Mutations in an antibody Fv modelled against MimD

The target was MimD, the effector subunit of an Arthrobacter propane 2-monooxygenase: MNEMVFGSGAGSSNMCGVTLMNNQNGYVVAEVMGRKPGVKLVEFPSMIRVDSTETLTFDFAEIGEELGQDFDQTDFEEIMSTHYGRMVHFDDRTMLFANPEEAAEYIGFDLMPVQP

The starting Fv, heavy chain (HC) and light chain (LC): VH: EVQLVESGPALVKPTQTLTLTCSFSGFSVDDDDIGASWIRQPPGKALEWLALIISDPIDIYITYSSSLKTRLTISKDTSKSQVVLTMTNMDPVDTATYYCARWERPKNTAISTYDLWGRGTLVTVSS VL: QPVLTQPPSASGTPGQRVTISCSGSSSNTDYGRVSWYQQVPGTAPKLLIYGNNKRLSGVPDRFSGSKSATSASLAISGLQSEDEADYYCAAWFIGGNIELVFGGGTKLTVL

In silico complex, binder last:
């Protein structure tokens, strides 16, 4: 039996991150994010984890350009299995914050509730 | 210089438990995202993957060969930069060279591979 | 149990191009990306190709990999005598128990 055990510090760490399916879309998102300063990638056989000590911005236009096709919030949600940190959704991107106070700067503008 | 060194007994009797240690040198001992596997090769036969462990401050991921999983335990001792495999109930068919290999990303890619292997250690199981 | 099948042997003369195939026993969506390893007898395996077609740094460009919907292939162009070795493909099986599968290996002889 295979075993994956996520760390107890995910919701309370000074980090944020997502776990993506290790398929073509997940691989492309991970490659785009891995080029950015401060982003750490960890590949598992069926998943890729993308972590940062600051902020992750998943810019859908940037990802779509790398894929060679349109990419939107629905496509992102199809490949994201879990996350930790404060997630904020926009029409054109999803942001994930290691410091919840930085996420609060977006409250009351174009914000949606953080979704599980 | 980056190296992996396998250590353990050269001879094991049937039914005994084998313990193998893979020591990492030339890495930072604080590198918490080291992934490692054990792979074996019976004399004159194909490579057979046994187990993978990936661990970092966030997660521990372990997977085993389905045919051997009830006999295998893999663990990591980060304080010693070691990965340990135990294999219970050894049998003469388990005679093989046992390799450890690093699971690591080459060159800023999202893809990990076994890019570094130890020299292997021959374990003979004989009564 | 998942299987990757390779021809048991292959041969060529210096300067020729040789290909080695690797195919899975179940649906191609059950396997991850393919890697290729070279093993000179008496030594540990050495990674050549990963991610289906990416060459590890330091591997000569006469080694190349490819993958189609149903199989993968290692090609060696400009064959040289030092290419005589065993070659293994490998891929993660993700259609059940997550485990790495090696092919049965191909003994390449340079004539």
């Amino acid at each position: 039996m295979n075993e994956m055990v996520f760390g107890s510090g995910a919701g309370s760490s000074n980090m944020c991150g997502v776990t993506l399916m290790n398929n073509q879309n997940g691989y492309v998102v991970a490659e785009v994010m891995g080029r950015k300063p401060g982003v750490k990638l960890v590949e598992f056989p069926s998943m890729i984890r993308v972590d940062s000590t600051e902020t992750l911005t998943f810019d859908f236009a940037e990802i779509g350009e790398e894929l060679g096709q349109d990419f939107d919030q629905t496509d992102f949600e199809e490949i994201m299995s879990t996350h930790y940190g404060r997630m904020v959704h926009f029409d054109d991107r999803t942001m994930l914050f290691a410091n919840p106070e930085e996420a609060a700067e977006y409250i009351g503008f174009d914000l949606m509730p953080v979704q599980p | 210089e980056v190296q992996l060194v396998e250590s353990g007994p050269a001879l094991v009797k049937p039914t005994q438990t084998l313990t193998l240690t893979c020591s990492f040198s030339g890495f930072s001992v604080d590198d918490d995202d080291i992934g490692a596997s054990w792979i074996r090769q019976p004399p004159g036969k194909a490579l057979e993957w046994l187990a993978l462990i990936i661990s970092d401050p966030i997660d521990i991921y372990i997977t085993y060969s389905s045919s051997l999983k009830t006999r295998l335990t893999i663990s990591k001792d980060t304080s010693k930069s070691q990965v340990v495999l135990t294999m219970t109930n050894m049998d003469p068919v388990d005679t093989a060279t046992y390799y450890c290999a690093r699971w690591e990303r080459p060159k800023n890619t999202a893809i990990s591979t076994y890019d570094l292997w130890g020299r292997g250690t021959l374990v003979t199981v004989s009564s | 149990q998942p299987v990757l099948t390779q021809p048991p042997s292959a041969s060529g003369t210096p300067g020729q191009r040789v290909t080695i195939s690797c195919s899975g026993s179940s649906s191609n969506t059950d396997y991850g990306r393919v890697s290729w390893y070279q093993q000179v007898p008496g030594t540990a395996p050495k990674l050549l190709i990963y991610g289906n077609n990416k060459r590890l740094s330091g591997v000569p460009d006469r080694f190349s990999g490819s993958k189609s919907a149903t199989s993968a292939s290692l090609a060696i162009s400009g064959l040289q005598s030092e290419d005589e070795a065993d070659y293994y493909c490998a891929a993660w099986f993700i259609g059940g128990n997550i485990e790495l599968v090696f092919g049965g290996g191909t003994k390449l002889t340079v004539l």

The site spanned MimD's N-terminal loop, the helix bearing Tyr27 and Glu31, and the strands and turn from Leu41 to Asp51. Numbering is sequential along each chain, and residues without HC or LC belong to the target. All structures and binding changes were computed, and none was measured.

1. HC aspartate 59 to phenylalanine was paired with HC alanine 110 to asparagine. The aspartate lay against Phe6 and formed a salt bridge with Arg49; the alanine met Tyr27, Ala30 and Glu31. Predicted binding was reduced. The complex could not be placed reliably, leaving the cause unclear.

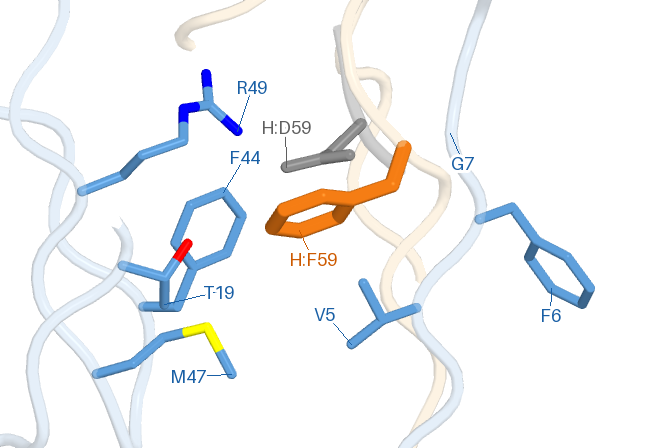
HC aspartate 59 to phenylalanine near Phe6 and Arg49, with the old side chain gray, the new one orange and target residues blue. In every panel, a dashed line is a polar contact in that particular model; only those that persist from model to model count as bonds in the text.

2. This mutant combined HC leucine 52 to tryptophan with LC isoleucine 98 to leucine. Both original residues rested on Pro45, and the isoleucine also held Asn2. Predicted affinity fell sharply. No dependable structure emerged; tryptophan may have crowded Pro45, but neither mutation was tested alone.

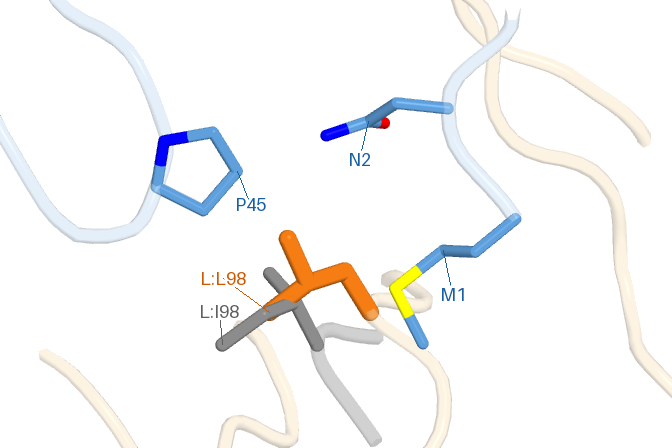
LC isoleucine 98 to leucine near Met1, Asn2 and Pro45.

3. LC isoleucine 94, which only grazed Pro45, was changed to leucine. Predicted binding improved greatly, and this became the parent sequence. Leucine packed against Pro45, probably because branching farther from the backbone brought its methyl groups within reach of the ring.

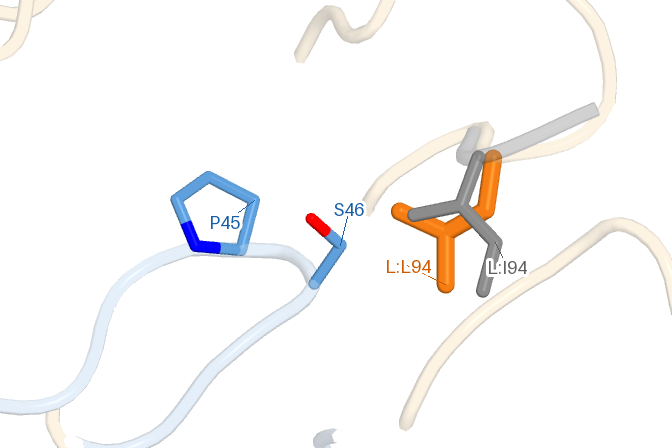
LC isoleucine 94 to leucine beside Pro45 and Ser46.

4. HC alanine 110 to glycine altered a residue that touched Tyr27 and Glu31, with a backbone hydrogen bond to the latter. The mutant scored far below the parent sequence. Its binding mode was uncertain; glycine may have removed useful packing and loosened CDR-H3.

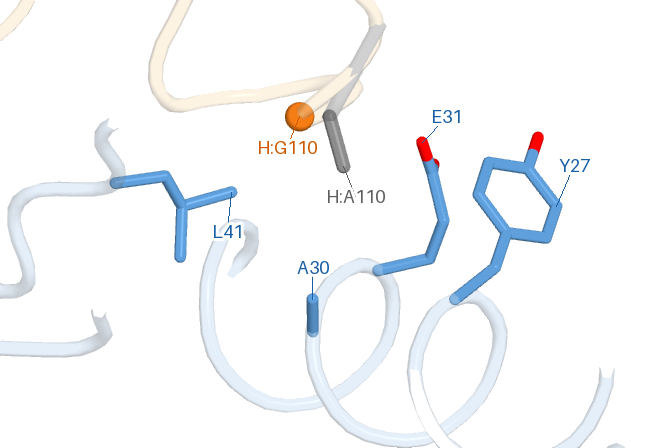
HC alanine 110 to glycine, overlaid on the earlier pose, near Tyr27, Ala30 and Glu31.

5. HC isoleucine 54, in contact with Phe44, was mutated to glycine. This was predicted to impair binding severely. Glycine made no lasting contact, and CDR-H2 lost its hold on Pro45 and Val5 despite new packing on Met15, Arg49 and Asp51. The isoleucine probably anchored the loop on the aromatic ring.

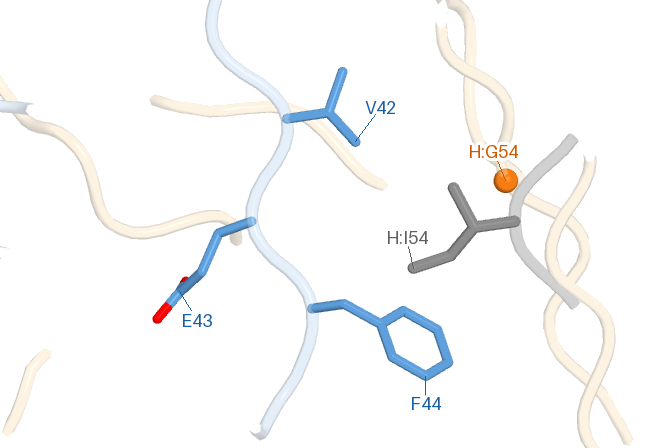
HC isoleucine 54 to glycine beside Val42, Glu43 and Phe44.

6. HC serine 112 to glycine accompanied LC arginine 33 to phenylalanine. The serine's backbone bonded to Glu43; the arginine paired with that same acid and contacted Asn22 and Tyr27. Predicted affinity fell. Glycine scarcely reached Glu43, phenylalanine found no stable partner, and HC Glu104 approached Glu43. Leaving that carboxylate poorly compensated was a plausible cause.

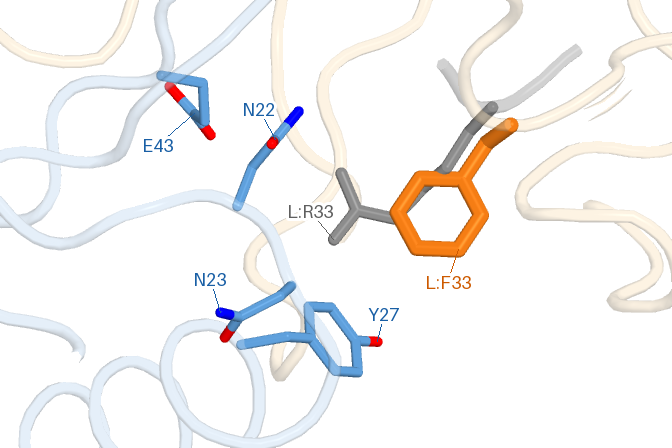
LC arginine 33 to phenylalanine near Asn22, Tyr27 and Glu43.

7. HC serine 112 to glycine was next combined with LC isoleucine 98 to arginine, changing residues that met Glu43 and the Asn2/Pro45 patch, respectively. The mutant ranked much lower. No reliable pose was found, though a long, charged side chain may have suited Pro45 poorly.

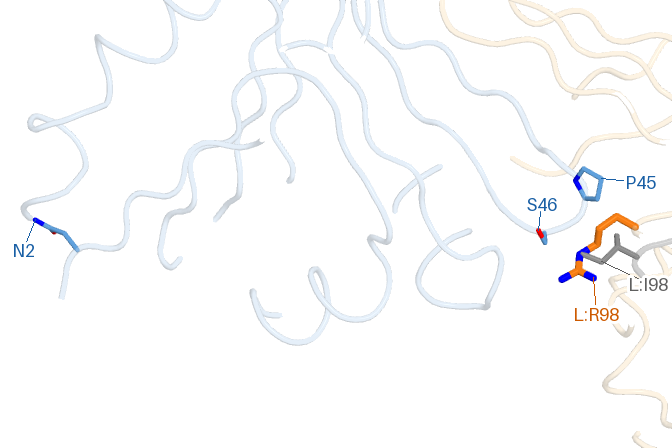
LC isoleucine 98 to arginine near Asn2, Pro45 and Ser46.

8. HC aspartate 59 to alanine came with HC isoleucine 60 to threonine. The aspartate contacted Phe6 and Arg49, while the isoleucine bonded to Val5 through the backbone. Predicted binding was improved, and both mutations entered the parent sequence. Alanine packed on Met4 and Phe6, threonine kept the backbone bond, and LC Leu94 gained Ser46. Nonpolar packing may have outweighed the lost salt bridge, although the mutations were not separated.

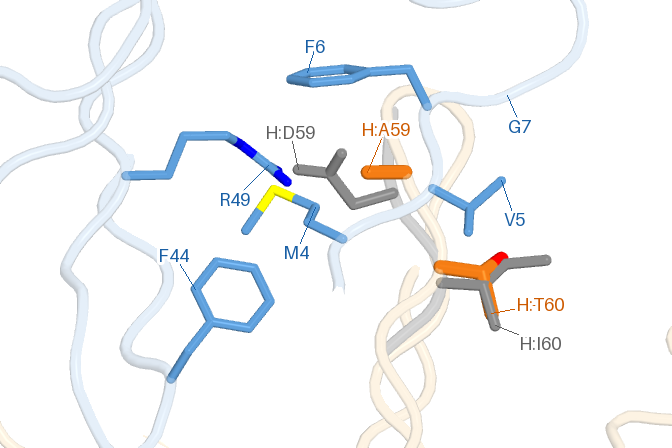
HC aspartate 59 to alanine and isoleucine 60 to threonine near Met4, Val5, Phe6 and Arg49.

9. HC aspartate 56 to glycine replaced the remaining salt-bridge partner of Arg49. Predicted affinity dropped steeply. The complex was poorly defined, but the loss of charge pairing and a more flexible loop could both have contributed.

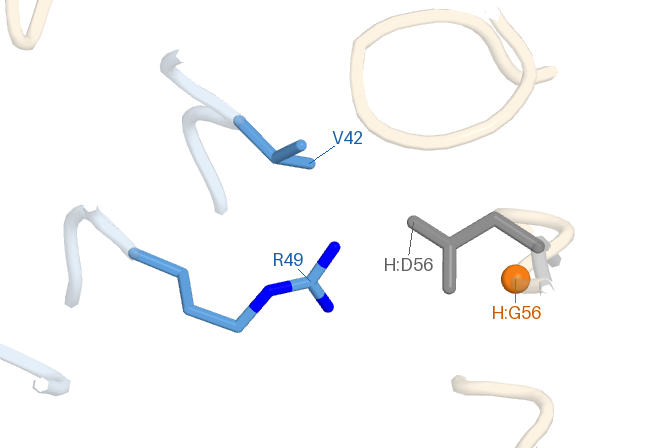
HC aspartate 56 to glycine, overlaid on the earlier pose, near Val42 and Arg49.

10. HC threonine 60 to aspartate was made with HC serine 112 to tryptophan. Their backbones had bonded to Val5 and Glu43, respectively. Predicted binding was greatly reduced. Tryptophan kept its bond and covered Leu41 through Glu43, but aspartate disengaged, HC Ile58 lost Gly7, Met15 and Asp51, and HC Asp56 neared the like-charged Asp51. Displacement of CDR-H2 seemed to outweigh the added packing.

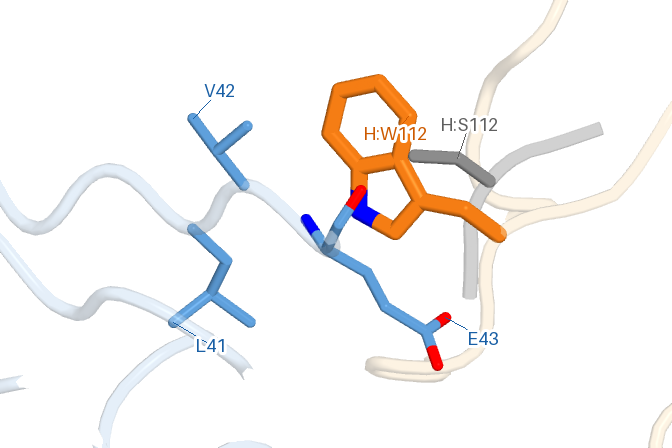
HC serine 112 to tryptophan beside Leu41, Val42 and Glu43.

11. This mutant carried HC tryptophan 103 to arginine and HC arginine 105 to lysine. The original residues hydrogen-bonded to the backbones of Glu43 and Leu41, respectively, with the arginine also packing on Leu41. Predicted affinity rose, and the parent sequence took on both. HC Arg103 retained the bond and added a salt bridge to Glu43, while lysine kept only the packing. The new charge pair was the likelier, though unproven, source of the gain.

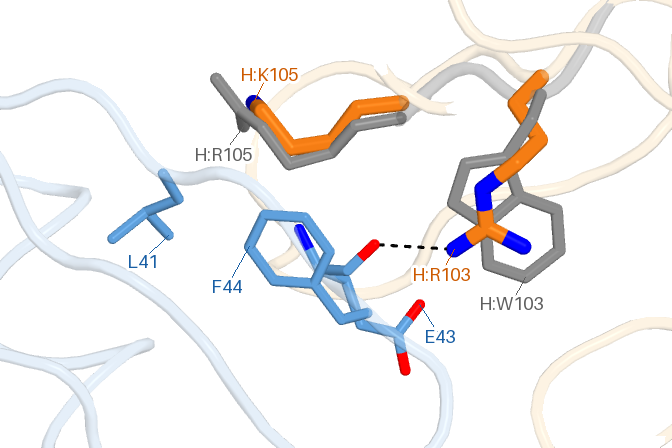
HC tryptophan 103 to arginine and arginine 105 to lysine beside Leu41, Glu43 and Phe44.

12. HC proline 57 to valine and HC asparagine 108 to tyrosine changed peripheral residues: the proline brushed Gly7 and Ala10, the asparagine Glu31. The pair was predicted to impair binding. Both replacements stayed marginal, and HC Ile58 lost Asp51. These small contact changes did not clearly explain the result.

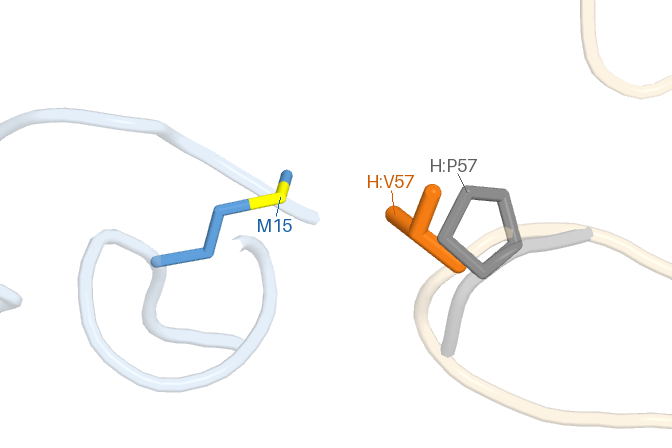
HC proline 57 to valine near Met15.

13. HC asparagine 108 to glycine was paired with HC alanine 110 to isoleucine. The asparagine skimmed Glu31, while the alanine engaged Tyr27 and Glu31. Predicted binding was essentially unchanged, and the parent sequence was kept. Glycine made no consistent contact, and isoleucine packed on Tyr27 and Leu41, perhaps offsetting the hydrogen bonds to Glu31 lost from HC positions 109 and 110.

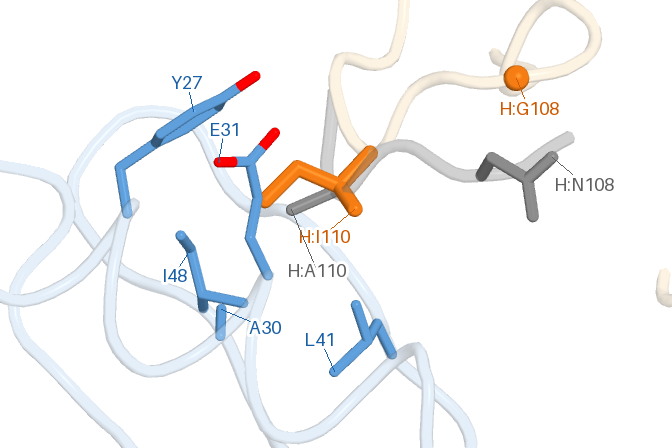
HC alanine 110 to isoleucine and asparagine 108 to glycine near Tyr27, Glu31 and Leu41.

14. HC alanine 110 to glycine was combined with LC arginine 33 to histidine. Both original residues touched Tyr27; the alanine also bonded to Glu31, and the arginine to Asn22 and Glu43. The mutant scored far below the parent sequence. Glycine drifted toward Gly34 and Leu41, histidine held only Tyr27, and LC Leu94 left Pro45. Glycine alone had already been costly, so histidine's share was uncertain.

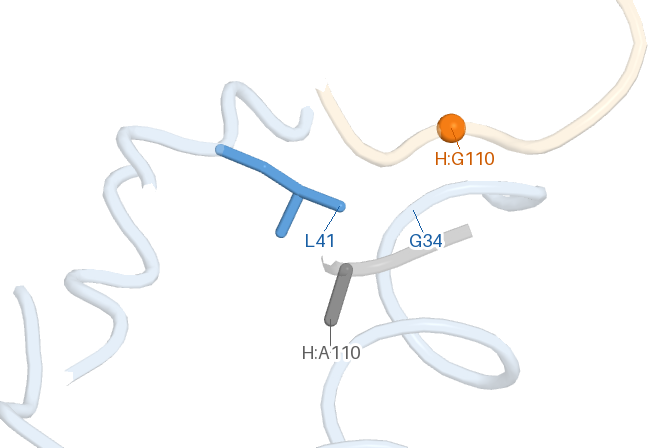
HC alanine 110 to glycine near Gly34 and Leu41, with the old binder overlaid on the new pose.

15. HC alanine 59 to aspartate and LC leucine 94 to isoleucine restored starting residues where the parent sequence packed on Met4/Phe6 and Pro45/Ser46. Predicted affinity fell heavily. Aspartate hovered near Gly7 to Gly9 without regaining Arg49, the backbone bonds to Val5 and Gly7 disappeared, and isoleucine again only grazed Pro45. Both patches appeared to depend on well-fitted nonpolar side chains.

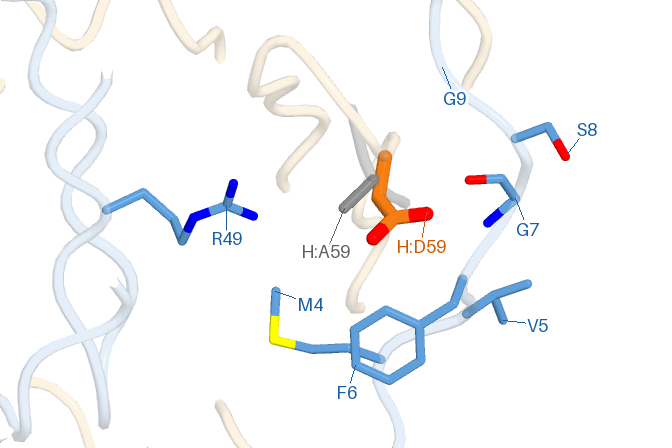
HC alanine 59 to aspartate near Met4 through Gly9 and Arg49.

16. HC arginine 103, which engaged both the backbone and carboxylate of Glu43, was changed to tyrosine. Predicted binding was reduced. Tyrosine made little contact with Glu43, and HC Thr109 lost its bond to Glu31. This single mutation supported the inference that positive charge suited the position.

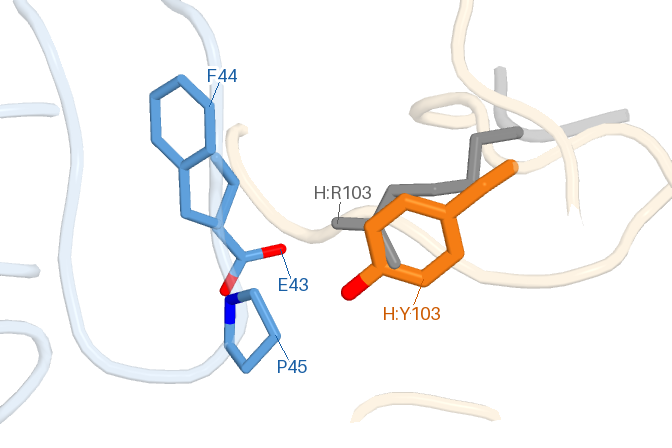
HC arginine 103 to tyrosine beside Glu43, Phe44 and Pro45.

17. HC threonine 60 to tyrosine accompanied LC leucine 94 to glutamine. The threonine's backbone bonded to Val5, and the leucine lay on Pro45 and Ser46. The mutant ranked lower. Tyrosine kept the bond and packed on Val5, while glutamine hydrogen-bonded to Asn22 and the Pro45 backbone. LC Arg33 lost Asn22 and Glu43, suggesting that glutamine competed with it while giving up nonpolar packing.

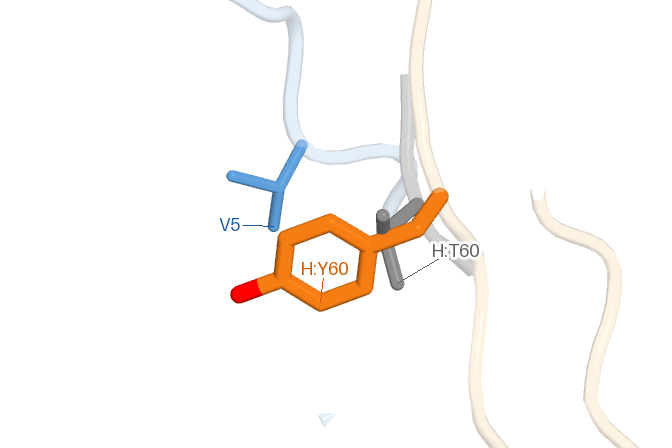
HC threonine 60 to tyrosine beside Val5.

The best design was mutant 11, which carried HC Ala59, Thr60, Arg103 and Lys105 with LC Leu94. It had a confidently modelled interface and far better predicted binding than the start: VH: EVQLVESGPALVKPTQTLTLTCSFSGFSVDDDDIGASWIRQPPGKALEWLALIISDPIATYITYSSSLKTRLTISKDTSKSQVVLTMTNMDPVDTATYYCARREKPKNTAISTYDLWGRGTLVTVSS VL: QPVLTQPPSASGTPGQRVTISCSGSSSNTDYGRVSWYQQVPGTAPKLLIYGNNKRLSGVPDRFSGSKSATSASLAISGLQSEDEADYYCAAWFLGGNIELVFGGGTKLTVL

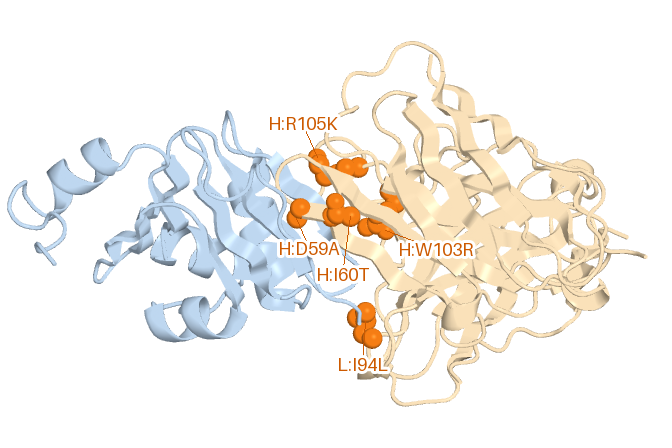
The final complex, with MimD pale blue, the Fv pale orange and side chains differing from the start as orange spheres.

The predictions favored nonpolar cover for the target's Phe44 and Pro45, from HC Ile54 and Leu52 and LC Ile98 and Leu94. Shape mattered most clearly at LC 94, where leucine far outranked isoleucine. Along the target's N-terminal loop, they favored backbone pairing through HC Ile58 and Thr60, with a small nonpolar residue at HC 59 against Met4 and Phe6.

Charged target residues were best met by opposite charges: HC Asp56 for Arg49, and HC Arg103 and LC Arg33 for Glu43. Against the Tyr27 helix, HC 110 suited alanine and tolerated isoleucine in a paired mutant.

The clearest changes to avoid were glycine at HC 54, 56 or 110 and tyrosine in place of HC Arg103. With less certainty, since they came in pairs, the predictions also disfavored acids at HC 59 or 60 and replacements of HC Ser112, LC Arg33 or LC Ile98.